Target: 5-formyltetrahydrofolate cyclo-ligase from Ferrovum

Target sequence: MNIFPSLNVDKKSLRHWALQQRAQIPPAQRERRSFDLHRLLHEHPRFQAAQVLLLYGSMGSELNTWPLLRATLKLGRSLVLPRIDRDTLMLYRVRDLDTELGPPGLWGLREPLPHLCDPVRPETLDFVLVPGLLFDRRGGRLGYGGGYYDRLLPQASHAWRLALAFREQCVDEVPREPHDLPIHEGLNDAGTFFVTTEHP

Starting binder sequence: SEEERLAEKLKQEGEDVIAKYKKQKKAAEEAGDEEQERKDFEEFKRKMREIIRELRKDVSPEIADAIVLEFAKKALAN

Predicted structure:
């Protein structure tokens, strides 16, 4: 059961609640459900057509993206991963997950090593897998609080913005700021939970 | 130990590769030779990836990770 706090709670409290809900998913379920979502994504026409993909390396209780990263490289497509630089995401093409990523950082995040990777301009992206804690059926997304994707996504003007989520991450409404860019599409355990009428 | 000797050897090799690349980068920038800059960078990346692969294969993760971080600091310094 998804027990959603009062609609009047601030974003910080909502993020804390969302993290707790996601952490309650047993690890074995997380792995199997991640695999099922990867299968759905691999059959997705926009994912199949994409050549330059911004993905992310999952951490902790997140949906596991690592098999998706490996598959993208195996298929010969350009894998792009983000690195935090102050208040922005810098993007790097990664060709080898074993040698081109740094060790886990403070929160366990492995980031591309800038001295070993080619930088990527956001305008060249075809596809962005967008992380988040909560998603709604109107393209709303609650992120981790740093605003990194909110600042990046407007620059990725040609990319399809898709989120993979567990059903527990889908709620009736996510608080939105006036300048937040919605996702184009969301997939969860039951399939597509949102598809935009707006098109890049 | 043999692990410590291997780790120090690979660390020194990586530091030497970084130092050579920094000299190459400065020289190519002063000459305005963008194609040479690109070629030197690709060779630098290739050499560094080989060293990191060997570290992560043959040296404990804790030691290898520390050395990889030091390489990044040295390569990005300036």

All structures and binding effects described here were predicted by computation, and none was measured in the laboratory.

## Candidate 1: E42I + D65F

With E42I + D65F, computed binding went down relative to the starting design, which remained the baseline. The edits replaced acidic residues in the binder's second and third helices with hydrophobic ones. Neither sequence could be placed reliably on the target, so there were no contacts to explain the difference.

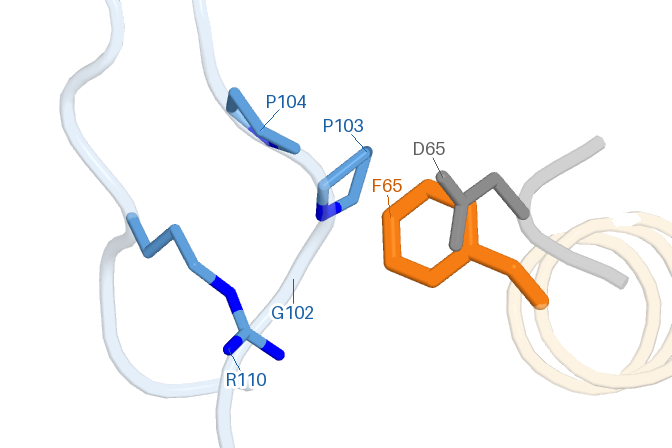
D65F near target Gly102, Pro103, Pro104 and Arg110, with the old side chain in gray, the new one in orange and target residues in blue. Only one of the repeated predictions is pictured each time, with dashes for its possible hydrogen bonds; the discussion ignores those that don't recur across predictions.

## Candidate 2: F44Y + A72S

F44Y + A72S improved the modelled interface greatly and became the baseline. The binder now took up a well-defined position. Its Tyr44, in helix 2, lay against target His115 and hydrogen-bonded to it, while Ser72, in helix 3, grazed target Leu113 and His115. Both edits added a hydroxyl group. The tyrosine's hydrogen bond was a plausible anchor, but this pair alone could not show which edit mattered.

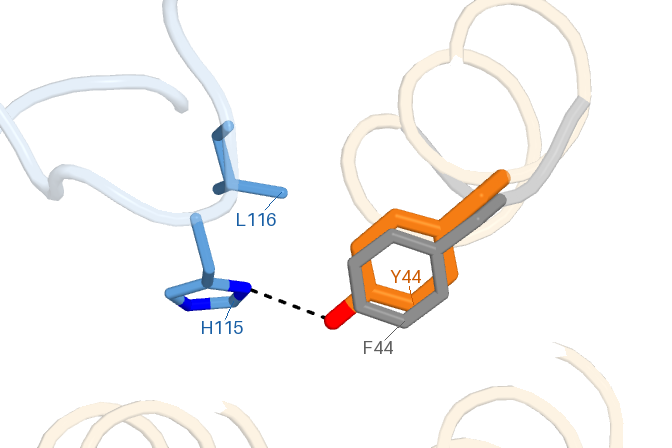
F44Y with target His115 and Leu116.

## Candidate 3: F41K + K45L + R56S

Computed binding fell sharply with F41K + K45L + R56S, and the edits were dropped. All three lay in helix 2. In the baseline, binder Phe41 had brushed target His115, Cys117 and Asp118. Lys45 had rested on target Leu116 and formed a salt bridge with Asp118, and Arg56 had hydrogen-bonded to the target backbone at Asp98 and Leu101. Leucine cannot form a salt bridge and serine has little of arginine's reach, which may be why the candidate no longer docked convincingly.

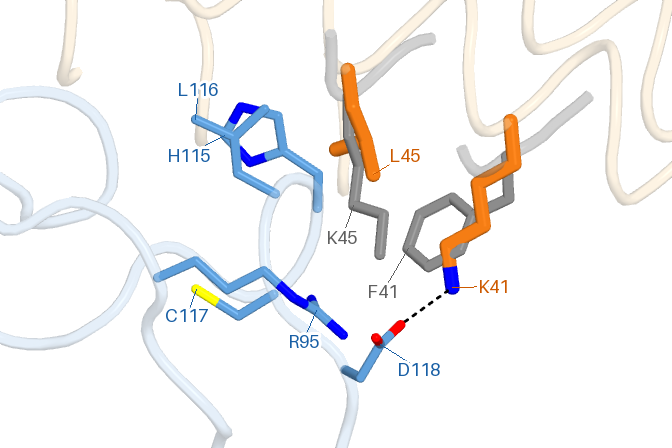
K45L and F41K with target Arg95, His115, Leu116, Cys117 and Asp118.

## Candidate 4: E50A

The single edit E50A was expected to give a stronger binder and was carried forward. Neither glutamate nor alanine at this helix 2 position kept a contact with the target, so the contacts did not explain the gain. Alanine favors helices and the edit removed a negative charge, either of which might have helped indirectly.

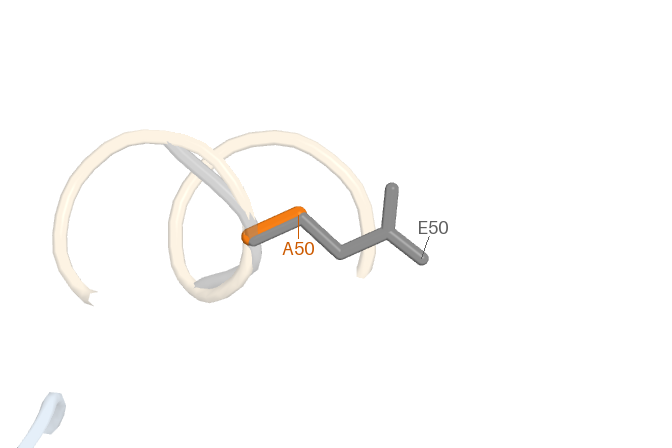
E50A, with no target residue close enough to be drawn.

## Candidate 5: E42Y + I52V + D65N

The modelled interface deteriorated under E42Y + I52V + D65N, leaving the baseline in place. Binder Glu42 had sat near the like charge of target Asp118, whereas tyrosine made no lasting contact. Val52 still met target Thr99, as isoleucine had, and Asn65 still met target Pro103. Binder Arg49 also lost its unfavorable closeness to target Arg95. Relieving repulsion should have helped, so the smaller hydrophobic surface of valine was a possible cost, though an unproven one.

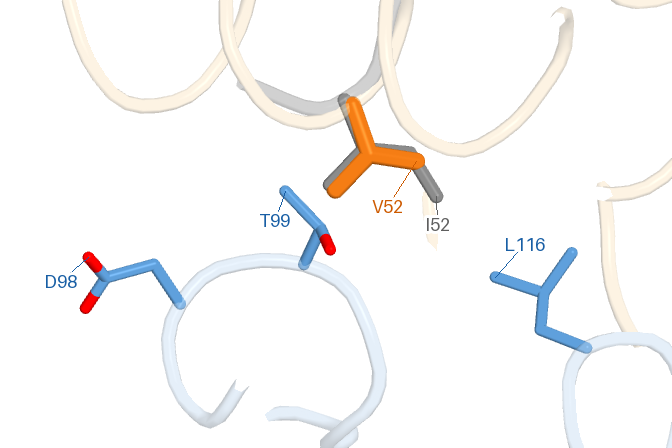
I52V with target Asp98, Thr99 and Leu116.

## Candidate 6: K45W + R49E + I52T

K45W + R49E + I52T was predicted to be a much weaker binder and was not kept. No dependable binding position remained. The edits removed the salt bridges from binder Lys45 to target Asp118 and from binder Arg49 to target Glu100, and put a polar residue where Ile52 had lain against target Thr99. In the old arrangement Glu49 would have faced another acid, a likely penalty, although the three effects could not be separated.

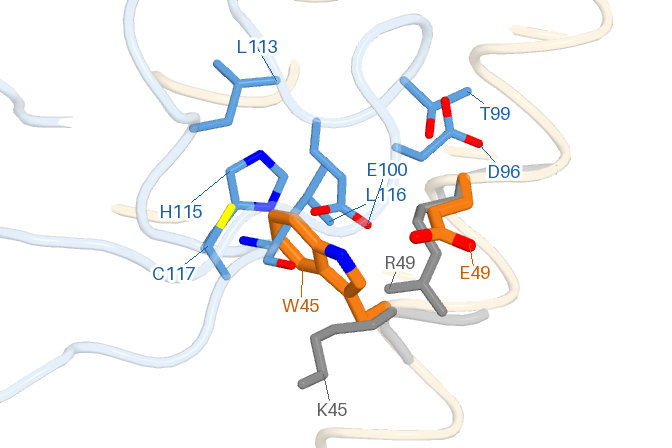
K45W and R49E, laid onto the earlier design's pose, with target residues including Thr99, Glu100, His115 and Leu116.

## Candidate 7: I18V + F71L + S72A

Computed binding went down with I18V + F71L + S72A, so the baseline stood. Binder position 18, in helix 1, had no stable target contact in either form. In helix 3, Leu71 lost the faint touch that phenylalanine had made on target His115. Ala72 settled against His115, where serine had only skimmed that residue and Leu113. These small shifts did not clearly account for the decline.

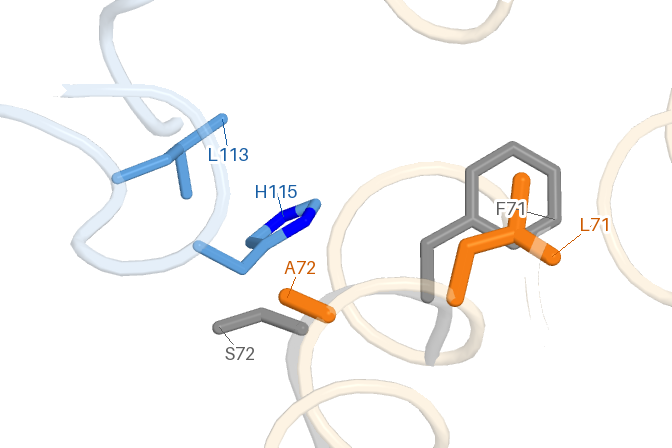
S72A and F71L with target Leu113 and His115.

## Candidate 8: F41A + D65N

F41A + D65N raised computed binding and became the new baseline. Binder Phe41 had been resting on target His115, and alanine gave up that contact, so the ring was evidently dispensable. Asn65 stayed against target Pro103 without aspartate's charge, which may suit a nonpolar neighbor, and binder Arg49 was no longer close to target Arg95. D65N had also been part of the unsuccessful candidate 5, however, and neither edit could be credited alone.

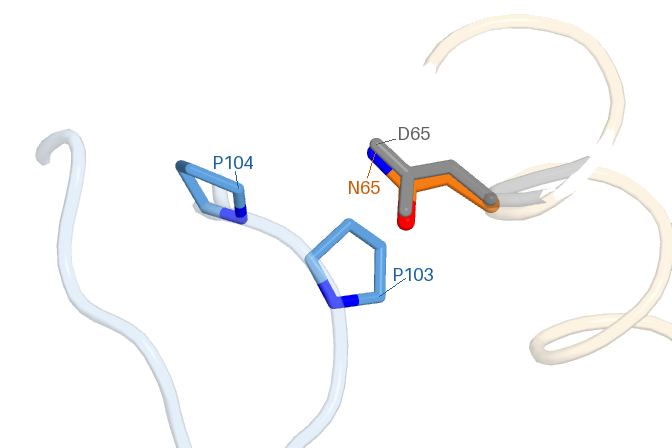
D65N with target Pro103 and Pro104.

## Candidate 9: E34D + K39A

E34D + K39A left computed binding essentially unchanged, and the baseline was retained. Both positions lay early in the binder's helix 2 and made no persistent contact with the target before or after. Shortening an acid and removing a positive charge apparently mattered little there.

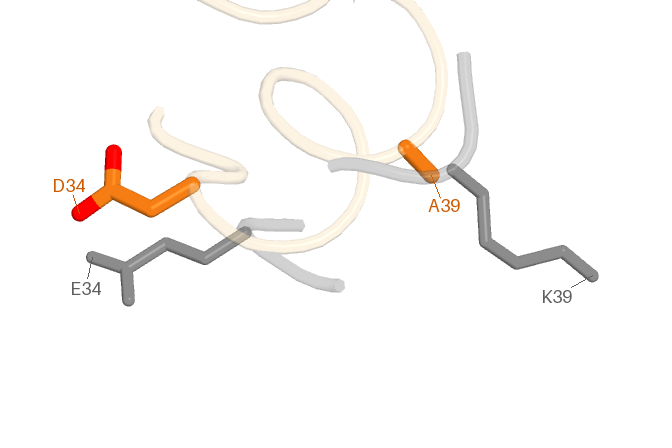
E34D and K39A, with no target residue close enough to be drawn.

## Candidate 10: F71T

The modelled interface was about as good with F71T as without it, and the edit was not adopted. Binder Phe71 had only glanced off target His115, and the smaller, polar threonine lost even that. Binder Arg49 came near target Arg95 again. The neutral result suggested that the ring at position 71 contributed little.

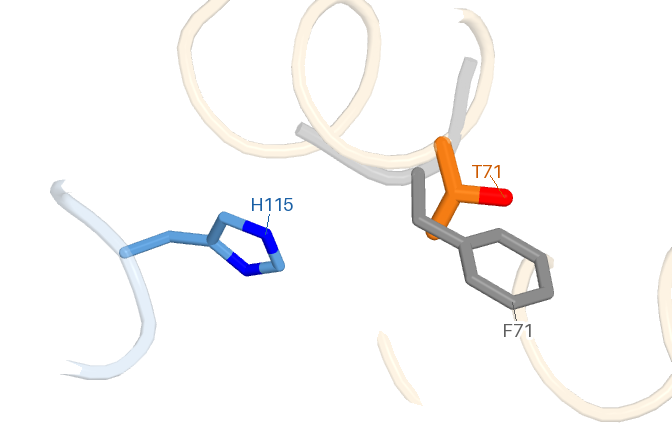
F71T with target His115.

## Candidate 11: Y44F

Reverting one residue with Y44F sent computed binding steeply down, so tyrosine stayed. Binder Phe44 still lay against target His115 but lacked the hydroxyl that had hydrogen-bonded to it. Elsewhere, binder Arg49 gained a hydrogen bond to the backbone of target Leu116 and approached the like-charged Arg95. Because the edit removed just one oxygen atom, it was strong evidence that the hydrogen bond to His115 anchored the interface, and that F44Y had contributed to the gain in candidate 2.

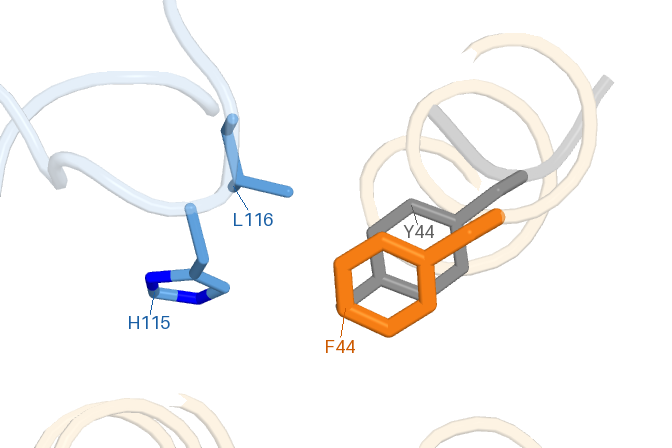
Y44F with target His115 and Leu116.

## Candidate 12: M48L

M48L was expected to be a weaker binder and was set aside. Leucine in helix 2 contacted target Leu116 just as methionine had, but helix 3 changed its hold: binder Val68 lost target Leu113, and binder Leu76 lost target Pro114. New hydrogen bonds from binder Arg49 to the Leu116 backbone and from binder Ser72 to target His115 did not compensate. Branched leucine may have fitted less easily than flexible methionine and displaced the neighboring helix.

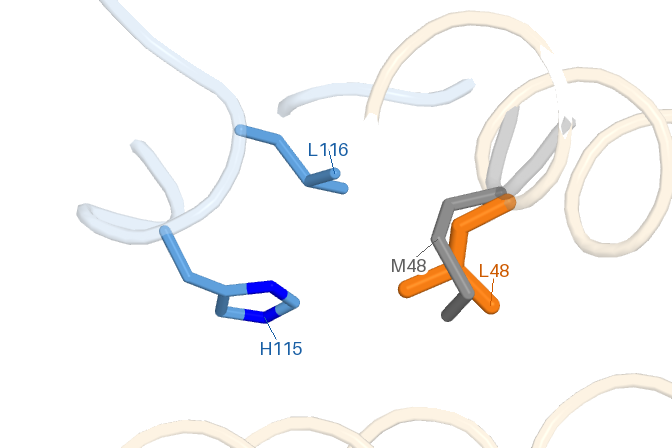
M48L with target His115 and Leu116.

## Candidate 13: L69V

Computed binding held roughly level with L69V, and the baseline kept its leucine. Both side chains at this helix 3 position lay against target Pro103. The proline ring seemed to accept either size of aliphatic partner.

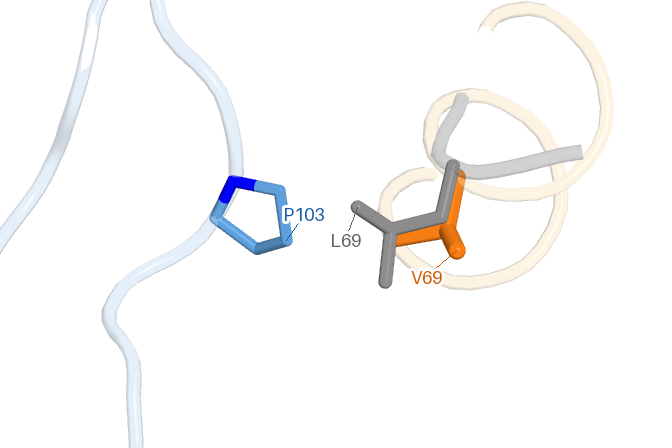
L69V with target Pro103.

## Candidate 14: A64S + E70L + S72N

The modelled interface improved with A64S + E70L + S72N, and all three helix 3 edits entered the baseline. Binder positions 64 and 70 had no sustained target contact before or after. Ser72 had only lightly touched target Leu113, Pro114 and His115, whereas the larger asparagine sat firmly against Leu113 and His115. Better filling of that space was the most visible explanation, though indirect effects of the other two edits could not be excluded.

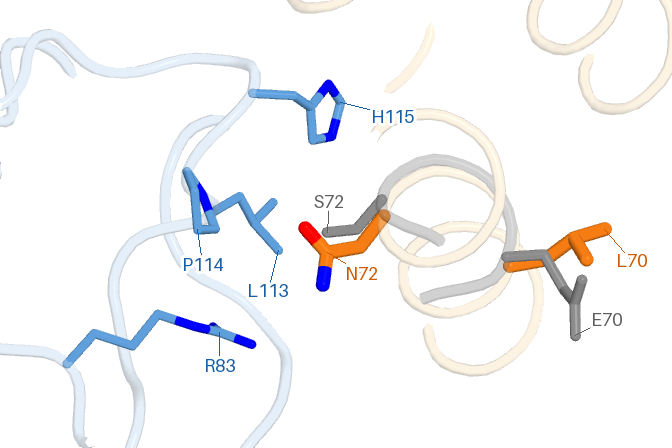
S72N and E70L with target Arg83, Leu113, Pro114 and His115.

## Candidate 15: M48Q

M48Q caused a large drop in computed binding and was rejected. Binder Gln48 still reached target Leu116, so the loss probably lay in the chemistry of the contact. Glutamine resembles methionine in length, but its polar amide is costly to bury against a leucine. Together with M48L, this suggested that the position needed a side chain both nonpolar and flexible.

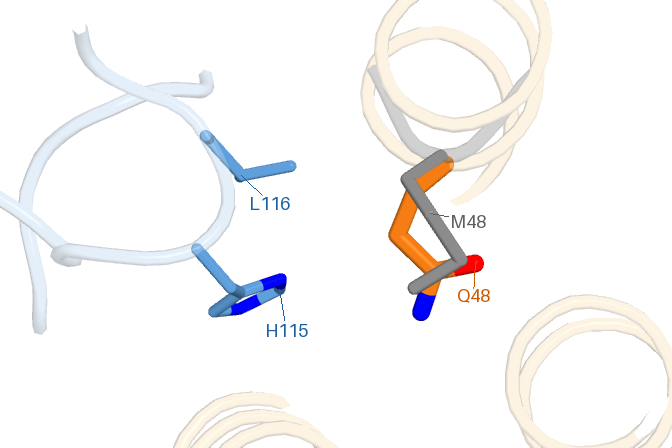
M48Q with target His115 and Leu116.

## Candidate 16: R49H + R53A

With R49H + R53A, computed binding declined and the baseline was unchanged. Binder His49 kept arginine's contact with target Thr99 and Glu100, but the salt bridge to Glu100 became a hydrogen bond, and the bond to the Leu116 backbone disappeared. Binder Ala53 lost the salt bridge to target Asp96 and scarcely reached Thr99. This acidic loop appeared to prefer long, positively charged partners, though the share of each edit was unknown.

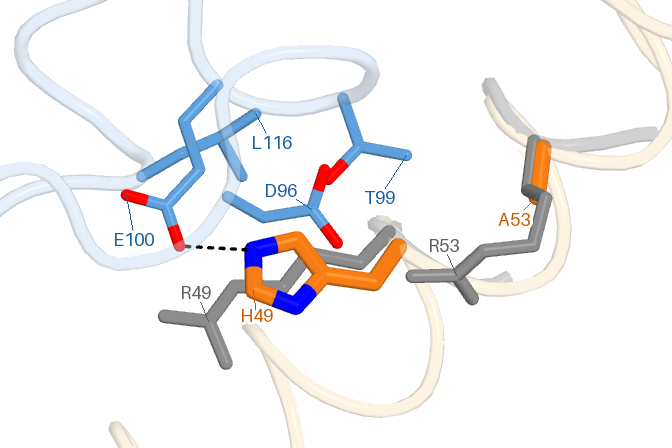
R49H and R53A with target Asp96, Thr99, Glu100 and Leu116.

## Candidate 17: Y44W + K45F + L76I

The modelled interface deteriorated severely with Y44W + K45F + L76I, and the edits were discarded. The binder no longer settled into a credible position. Bulkier tryptophan lacked the hydroxyl with which Tyr44 had bonded to target His115, and phenylalanine could not replace Lys45's salt bridge to target Asp118. Isoleucine reshaped the side chain that had rested on target Pro114. The first two losses echoed earlier candidates, but none was isolated here.

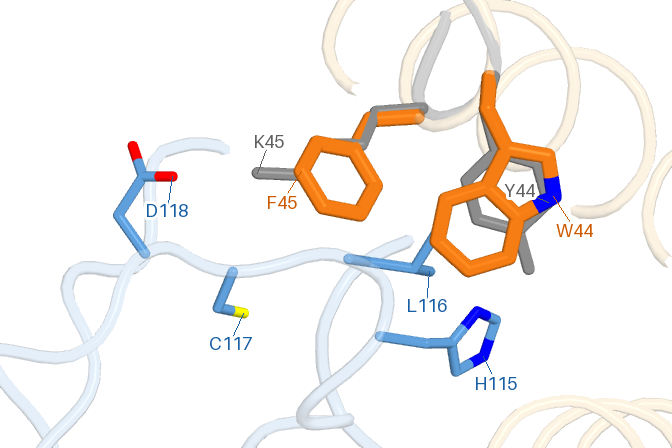
K45F and Y44W, laid onto the earlier design's pose, with target His115, Leu116, Cys117 and Asp118.

## Final design and the target's preferences

Candidate 14 was the best design overall. It differed from the start by F41A + F44Y + E50A + A64S + D65N + E70L + A72N, had a confidently modelled interface, and was expected to be a far stronger binder.

Final binder sequence: SEEERLAEKLKQEGEDVIAKYKKQKKAAEEAGDEEQERKDAEEYKRKMRAIIRELRKDVSPEISNAIVLLFNKKALAN

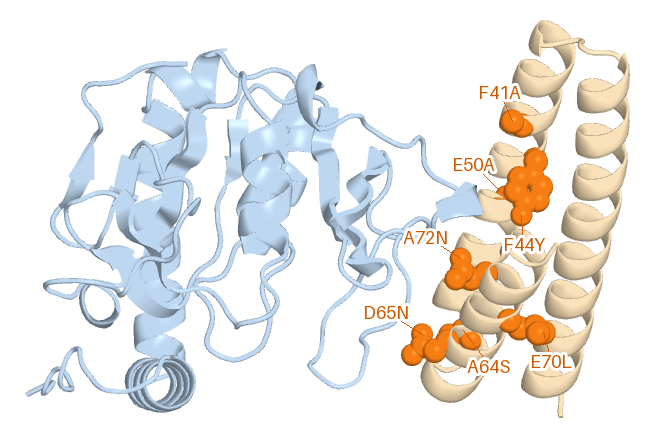
The whole final complex, with the target in pale blue, the binder in pale orange and the side chains that differ from the start as orange spheres.

The predictions favored a binder whose second and third helices met the target's short helix at Pro114, His115 and Leu116 and the loops around it. The clearest preferences, each tested by single edits, were for binder Tyr44, hydrogen-bonding to target His115, and for flexible, nonpolar Met48 against target Leu116.

Around this center, the predictions favored long basic side chains on helix 2, although the evidence came from combined edits. Binder Lys45 paired with target Asp118, Arg49 with Glu100 and Arg53 with Asp96, while Arg56 reached the target backbone at Asp98 and Leu101. Binder Ile52 covered target Thr99.

On helix 3, the favored contacts came from uncharged residues: binder Asn65 and Leu69 on target Pro103, Val68 and Asn72 on Leu113, Asn72 and Ala75 on His115, and Leu76 on Pro114. Valine served equally at position 69, and positions 41 and 71 did not need aromatic rings.

The changes to avoid, according to the predictions, were removing the hydroxyl at binder position 44, putting a polar or branched residue at 48, and neutralizing or reversing the positive charges that faced the target's acids. Every candidate that replaced Lys45 with a hydrophobic residue, always alongside other edits, lost its defined place on the target.